The target was a putative quinol monooxygenase from Mucilaginibacter.

Target sequence: MKKTNKVTVLAEYTILPGFEKEVMEAAEIVWLETLKEPGCESYFFTTRKESPNAVFCYEVFRSQAEFDQHLSADYTQDFLEKLKGKVEGGVRKTTFVEDFEHTIN

Starting minibinder sequence: SLEEYIERLKNNAENLIEILKEQDEELYEIASSGYEGGEYISKEELKKIKDETDNMILRQIIWLVIMIKEAKKELANQ

A model of the two together, with the target as the first chain:
Amino acid sequence: MKKTNKVTVLAEYTILPGFEKEVMEAAEIVWLETLKEPGCESYFFTTRKESPNAVFCYEVFRSQAEFDQHLSADYTQDFLEKLKGKVEGGVRKTTFVEDFEHTIN
Amino acid sequence: SLEEYIERLKNNAENLIEILKEQDEELYEIASSGYEGGEYISKEELKKIKDETDNMILRQIIWLVIMIKEAKKELANQ
């Protein structure tokens, strides 16, 4: 195994009825910008057929510093602001700091 | 580098295609075929297809095809 300082983030939010397309399009904007970051190794968002409004976002950054830079970016902050009032309760983030490479299930 | 960027985009697209396989076999077949053949589809046509679907994963895959095409064009100009 290779030792790394990678940061994996699982972000979850549930889109309120009527905001599905608007939030999806906003998520696409921040996603497009994030993929340009040299420190972003993976970034995608998805939902399931049985829970189409429950969004799960998978994010991998090379380091904590690069994740912090992503969080502070204008496009990230603009996205979070746009979500206000359009998702149930907000965004839940779970962050893992990894010393070794791993695969998500 | 543009090569590393293109490789990251490809990896993201392939991960999304695998997720789509779990959700919808018909869309998986469309996405896989379109990803492999995307270099032969114009950016304008890809955007039209993207705008006509509301599947979150398929839209991301189409966006990634567009981004890969543009990055490859930029790489060829270096």
């Amino acid at each position: 195994m290779k030792k790394t300082n990678k940061v994996t983030v699982l972000a979850e939010y549930t889109i309120l009825p009527g905001f599905e397309k608007e939030v999806m399009e906003a998520a696409e904007i921040v996603w497009l910008e994030t993929l340009k970051e040299p420190g972003c190794e993976s970034y995608f968002f998805t939902t399931r057929k049985e829970s189409p409004n429950a969004v799960f976002c998978y994010e991998v950054f090379r380091s904590q510093a690069e994740f912090d830079q992503h969080l502070s970016a204008d496009y990230t902050q603009d996205f979070l602001e746009k979500l206000k009032g359009k998702v149930e309760g907000g965004v839940r983030k779970t962050t893992f700091v990894e010393d070794f490479e791993h695969t998500i299930n | 580098s543009l090569e590393e960027y293109i490789e990251r985009l490809k990896n993201n697209a392939e991960n999304l295609i695998e997720i789509l396989k779990e959700q919808d076999e018909e869309l998986y077949e469309i996405a896989s075929s379109g990803y492999e053949g995307g270099e032969y589809i114009s950016k304008e046509e890809l955007k039209k297809i993207k705008d006509e679907t509301d599947n979150m994963i398929l839209r991301q895959i189409i966006w990634l095809v567009i981004m890969i095409k543009e990055a490859k064009k930029e790489l060829a100009n270096q």

Every structure and binding effect described here was predicted by computation, and none was measured.

The first step paired M56->Q with R59->K in the binder's fourth helix, and the takeaway was that predicted binding deteriorated sharply. M56 had nestled against the target's M24, F45 and T46, while R59 had touched target M24 and formed a salt bridge with E28. The variant could not be placed reliably on the target. A polar glutamine may have suited that greasy patch poorly, but the two changes could not be judged separately. The starting design remained the incumbent, the one on which the next change was made.

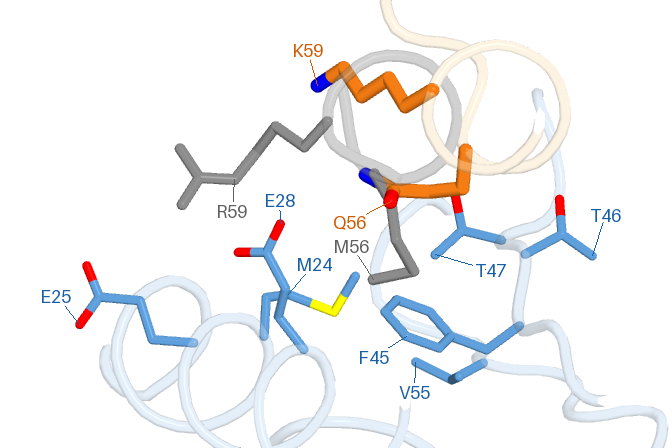
M56->Q and R59->K, with old side chains in gray, new ones in orange, and target residues including M24, E28 and F45 in blue. Dashes in these pictures mark polar contacts in a single prediction; the description keeps to bonds found in a majority of the models.

For the Q60->N variant, the interface was predicted to bind far worse. Q60, also in helix 4, had lain against the target's W31 and F45 and hydrogen-bonded to the F45 backbone. Asparagine, which gave no dependable docking, kept the amide but was one carbon shorter, so it probably lacked the reach.

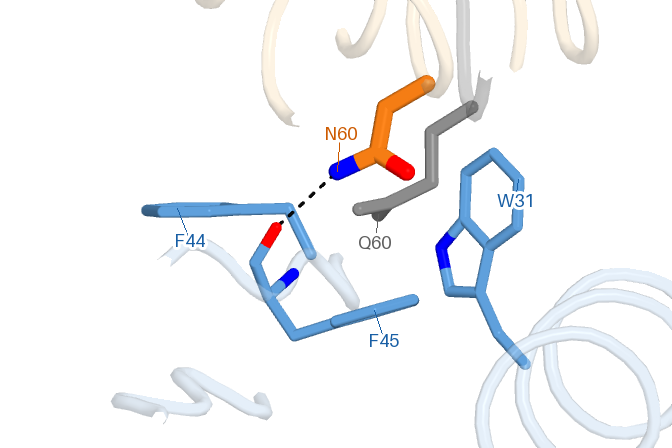
Q60->N beside target W31, F44 and F45.

The R59->L variant was expected to lose much of its affinity. Leucine could not reproduce arginine's salt bridge to target E28, and no convincing complex emerged. Although the target's positive K21 lay nearby, the site seemed to prefer a long, charged side chain to a short hydrophobic one.

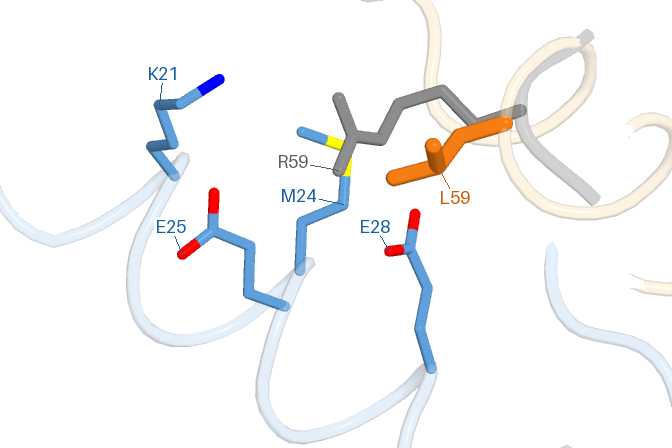
R59->L laid onto the earlier design's pose, near target K21, M24 and E28.

In the next step, Q60->W lowered predicted binding steeply and left the binder's placement uncertain. The large indole presumably could not fit beside target W31 and F45 while replacing glutamine's hydrogen bond to the backbone.

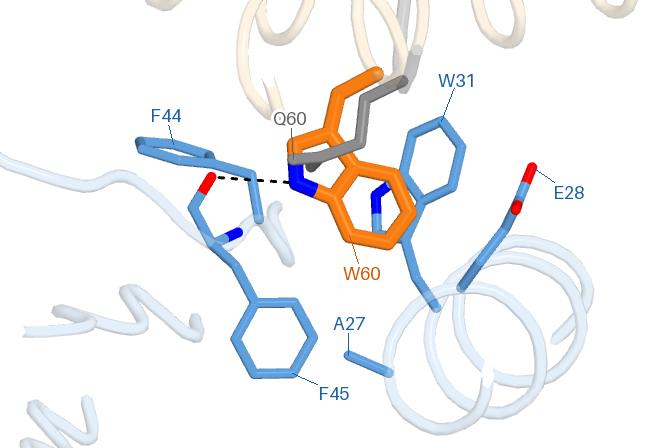
Q60->W among target E28, W31, F44 and F45.

The takeaway for R59->Q with Q60->A was that modelled binding deteriorated greatly. The pair removed both the charge facing target E28 and the amide reaching target F45, and no trustworthy arrangement was found. Either loss could have been responsible.

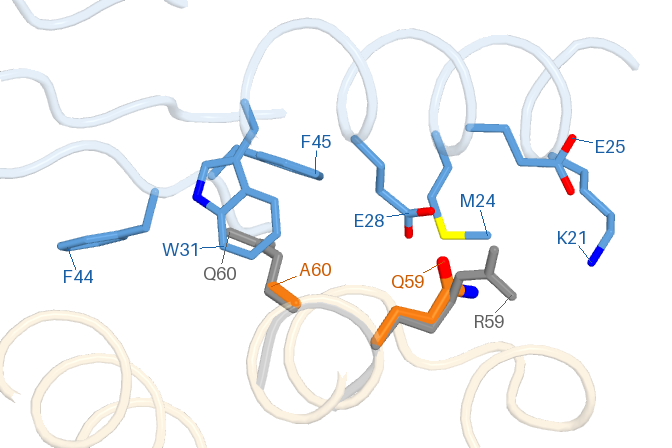
R59->Q and Q60->A overlaid on the earlier design's pose, with target E28, W31 and F45.

For the W63->Q variant, the interface was predicted to bind better. On helix 4, tryptophan had rested against target W31 and L32 and hydrogen-bonded to E28; glutamine kept only the packing. Binder K50 gained a salt bridge to E28, while binder D24 lost its bridge to target K49 and binder R59 left target M24. A slimmer side chain may have let the surfaces settle together more comfortably. This variant became the incumbent.

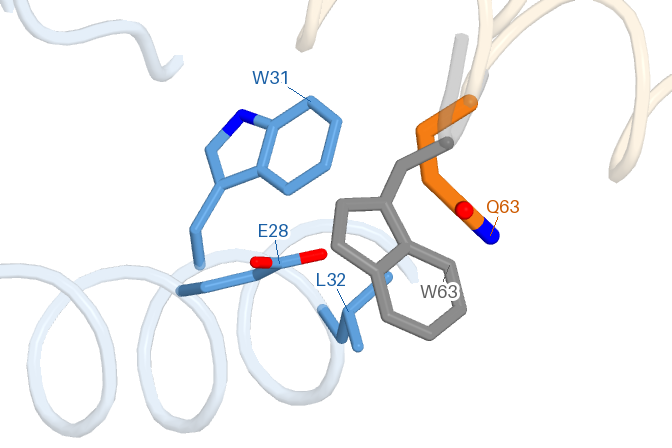
W63->Q next to target E28, W31 and L32.

The variant combining N12->Y and Q60->V was expected to lose a great deal of affinity. N12, in the binder's first helix, had hydrogen-bonded to the backbone of target E41 and Y43, as Q60 had to that of F45. With both amides gone, the model found no reliable way to dock the binder, plausibly because two ties to the same target strand had been cut.

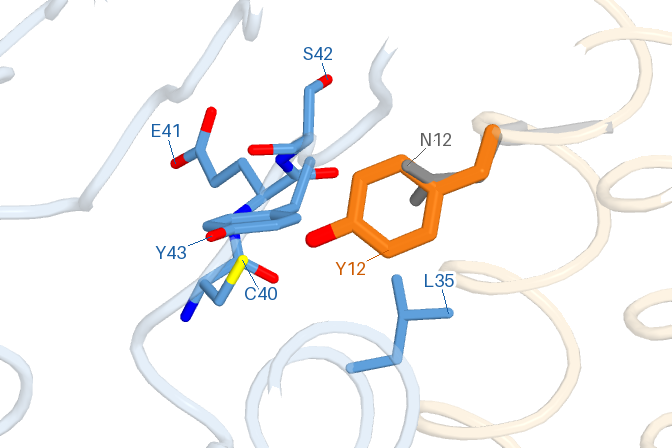
N12->Y superimposed on the earlier design's pose, near target E41, S42 and Y43.

Next, I57->L raised predicted binding. Isoleucine on helix 4 had touched only target T46, whereas leucine also reached F44, perhaps because its branch lay farther from the backbone. Elsewhere, binder Y5 and R8 engaged target K36 and binder Q60 gained a hydrogen bond to target W31, although binder R59 lost its bridge to E28. The incumbent now carried Q63 and L57.

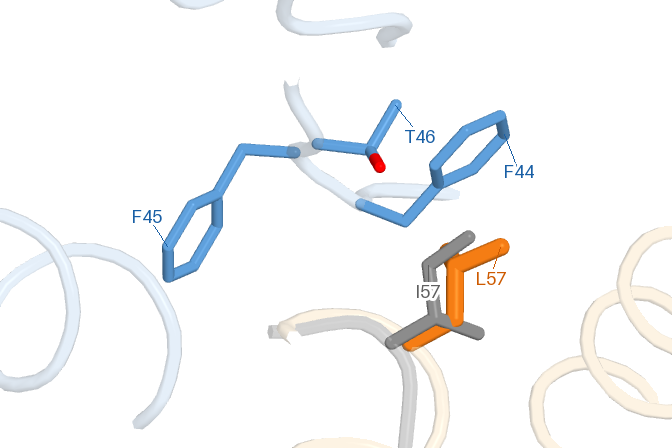
I57->L alongside target F44, F45 and T46.

The takeaway for K50->G was a large deterioration in computed binding. The lysine, in binder helix 3, had paired with target E28, and glycine made no lasting contact. The missing bridge may not have been the whole story, since glycine's flexibility could also have loosened the helix.

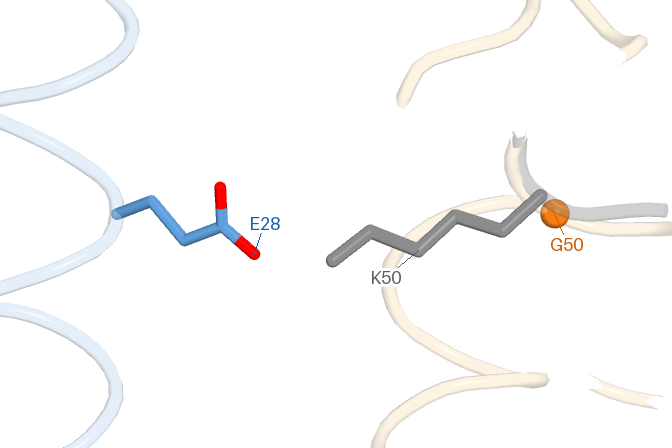
K50->G and target E28.

For the Q63->M variant, the interface was predicted to bind about as well as before. Methionine kept contact with target W31 but not L32. Binder R59 regained its bridge to target E28, while binder L57 slipped off target F44. Position 63 apparently did not require an amide, but the incumbent kept its glutamine.

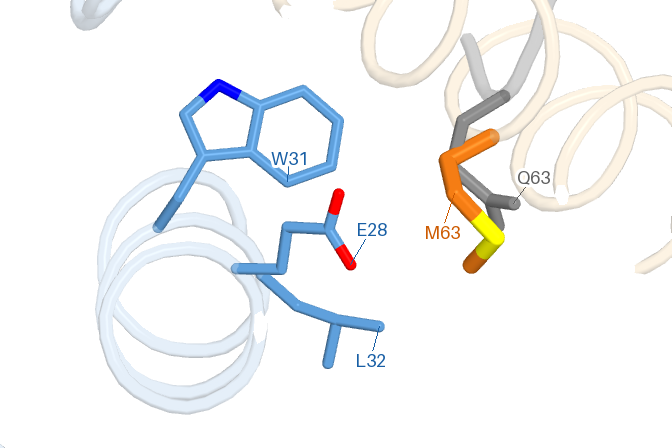
Q63->M with target E28, W31 and L32.

The N12->H variant was expected to lose affinity. Histidine lay against target L35, C40, E41 and S42 but gave up asparagine's hydrogen bonds to the E41 and Y43 backbone, and binder M67 lost touch with L35. The added packing seemed a poor trade for a short polar group bonded to the strand.

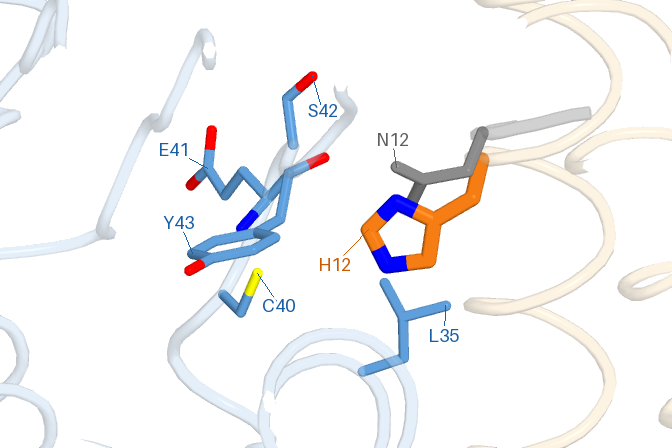
N12->H amid target L35, C40, E41, S42 and Y43.

In the following step, Y5->D lowered predicted binding. The tyrosine on helix 1 had leaned on target K36, whereas aspartate found no consistent partner. Binder R8 also lost its bond to the K36 backbone. The ring probably offered lysine's hydrocarbon stem a surface that a short acid could not, despite its complementary charge.

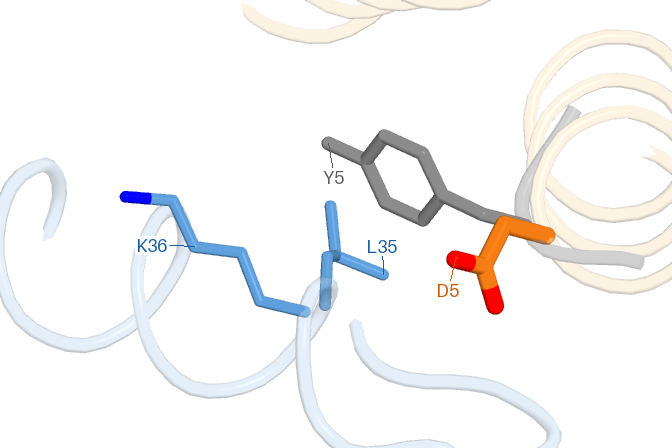
Y5->D near target L35 and K36.

The takeaway for L9->F with L16->V, both in helix 1, was that modelled binding deteriorated. Phenylalanine settled against target L35, which leucine had only grazed, and valine still met target F44. However, binder R8 and N12 lost their bonds to the backbone of target K36 and E41, respectively. The helix may have shifted, though neither change could be blamed alone.

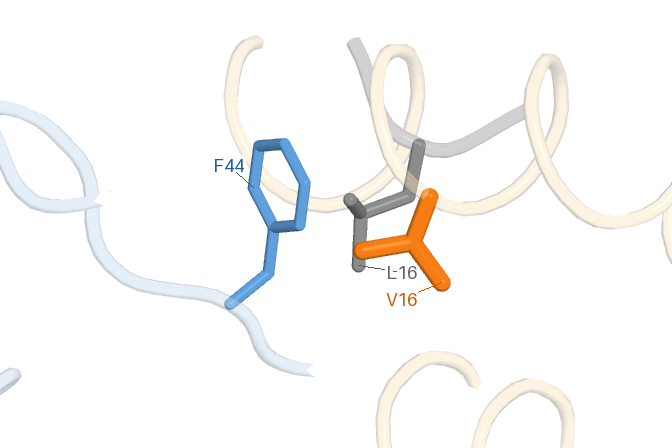
L16->V beside target F44.

For the variant with R8->Y and M56->L, the interface was predicted to bind worse. On helix 1, tyrosine exchanged arginine's contacts with target K36 and P38 for L35, E41 and a bond to the C40 backbone. Leucine at 56 retained target F45 and T46 but missed M24 and T47, and binder N12 lost its backbone bonds. Either leucine's shorter reach or tyrosine's bulk might have been the cause.

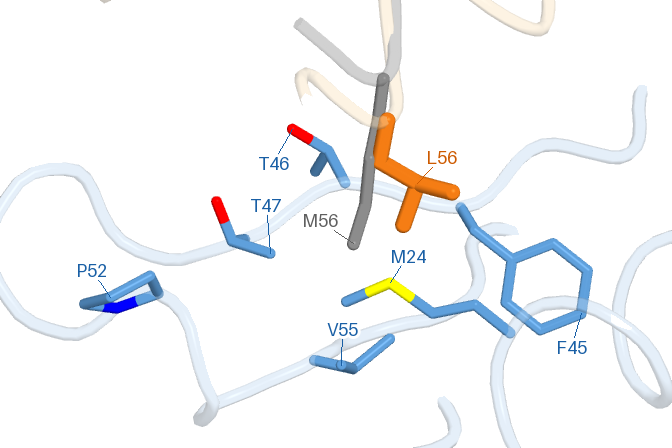
M56->L with target M24, F45, T46 and T47.

The R8->K variant was expected to keep roughly the incumbent's affinity. Lysine left target K36 and P38, instead bonding to the backbone of L35, E37 and C40 and touching E41. Losses elsewhere, including binder Y5's contact with K36, may have offset those gains. The change was not carried forward.

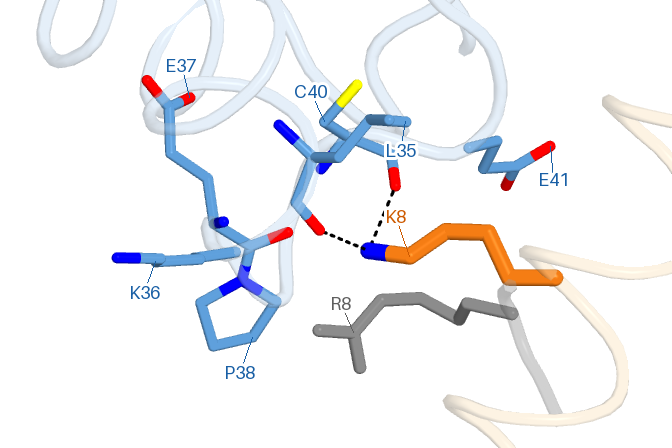
R8->K among target L35, K36, E37, P38, C40 and E41.

Then L57->K lowered predicted binding severely. Lysine still touched target T46 and even hydrogen-bonded to it, but lost leucine's contact with F44. Binder Y5 and R8 also let go of target K36. The likely cost was burying a charge in a place better suited to a hydrophobic side chain.

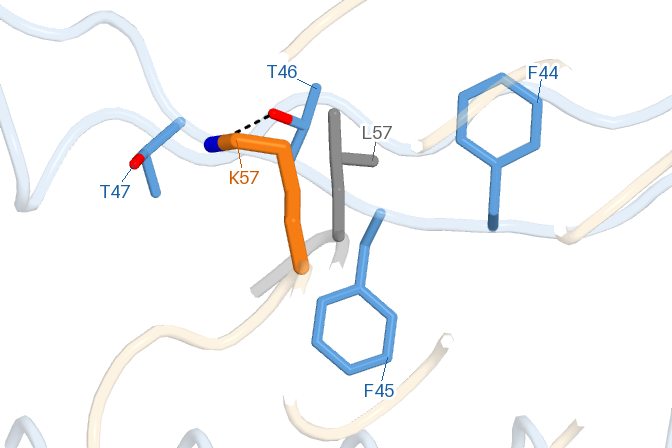
L57->K next to target F44, F45, T46 and T47.

The takeaway for K50->F with Q60->M was that computed binding deteriorated drastically, with no credible bound arrangement. Phenylalanine could not replace the salt bridge to target E28, nor methionine the hydrogen bonds to target W31 and the F45 backbone. The result echoed the earlier replacements of Q60, without isolating that change.

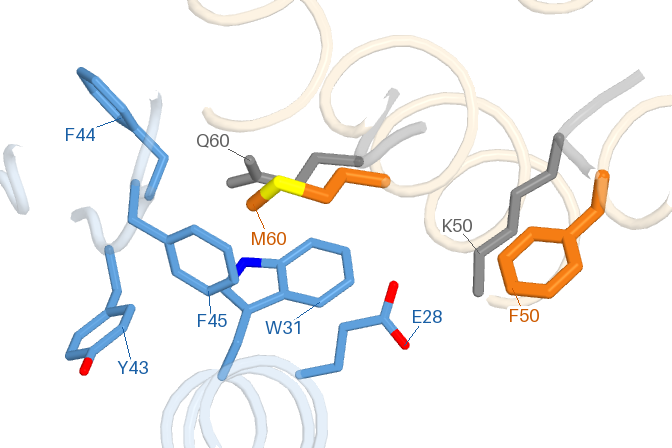
K50->F and Q60->M with target E28, W31, F44 and F45.

For the variant with R8->T and N12->D, the interface was predicted to bind better. Threonine touched target E41 in place of K36 and P38. Aspartate gave up the bond to the target's E41 backbone but kept that to Y43, hydrogen-bonded to S42 and lay against S42 and F44. Along helix 1, binder N15 met target F44, I19 moved from F44 to T46, and Q23 bonded to the target's T47 backbone. A better seating along the strand may have outweighed the lost contacts of binder Y5 and K50, though neither change was tested alone. Both were kept.

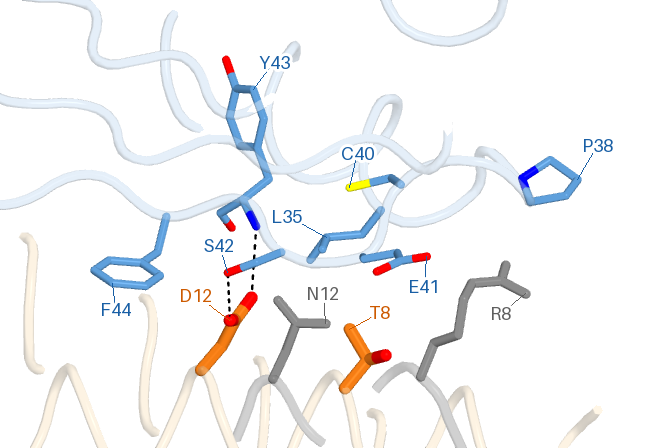
R8->T and N12->D beside target E41, S42, Y43 and F44.

That design, carrying R8->T, N12->D, I57->L and W63->Q, was the best overall. Its interface was confidently modelled, and it was predicted to bind far better than the start.

Final sequence: SLEEYIETLKNDAENLIEILKEQDEELYEIASSGYEGGEYISKEELKKIKDETDNMLLRQIIQLVIMIKEAKKELANQ

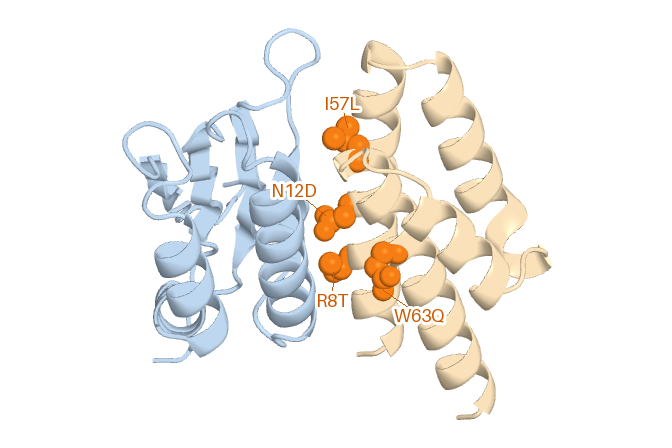
The whole final complex, with the target pale blue, the binder pale orange, and side chains that differ from the start as orange spheres.

So what did this target want? The predictions favored two binder helices covering the target's strand from E41 to T46 and its helical face from M24 to L35. On helix 4, they favored glutamine at 60, bonded to the target's F45 backbone, with hydrophobic support from M56, L57, L64 and M67. They also favored arginine at 59, facing target E28, and a side chain slimmer than tryptophan at 63, where glutamine and methionine did about equally well. On helix 1, they favored a short polar residue at 12 bonded to the target's Y43 backbone, best as aspartate alongside threonine at 8, with L16 against target F44.

The predictions argued most consistently against replacing binder Q60, since every variant that did so fared far worse. They also disfavored lysine at 57, leucine at 59, glycine at 50, aspartate at 5 and a bulky ring at 12.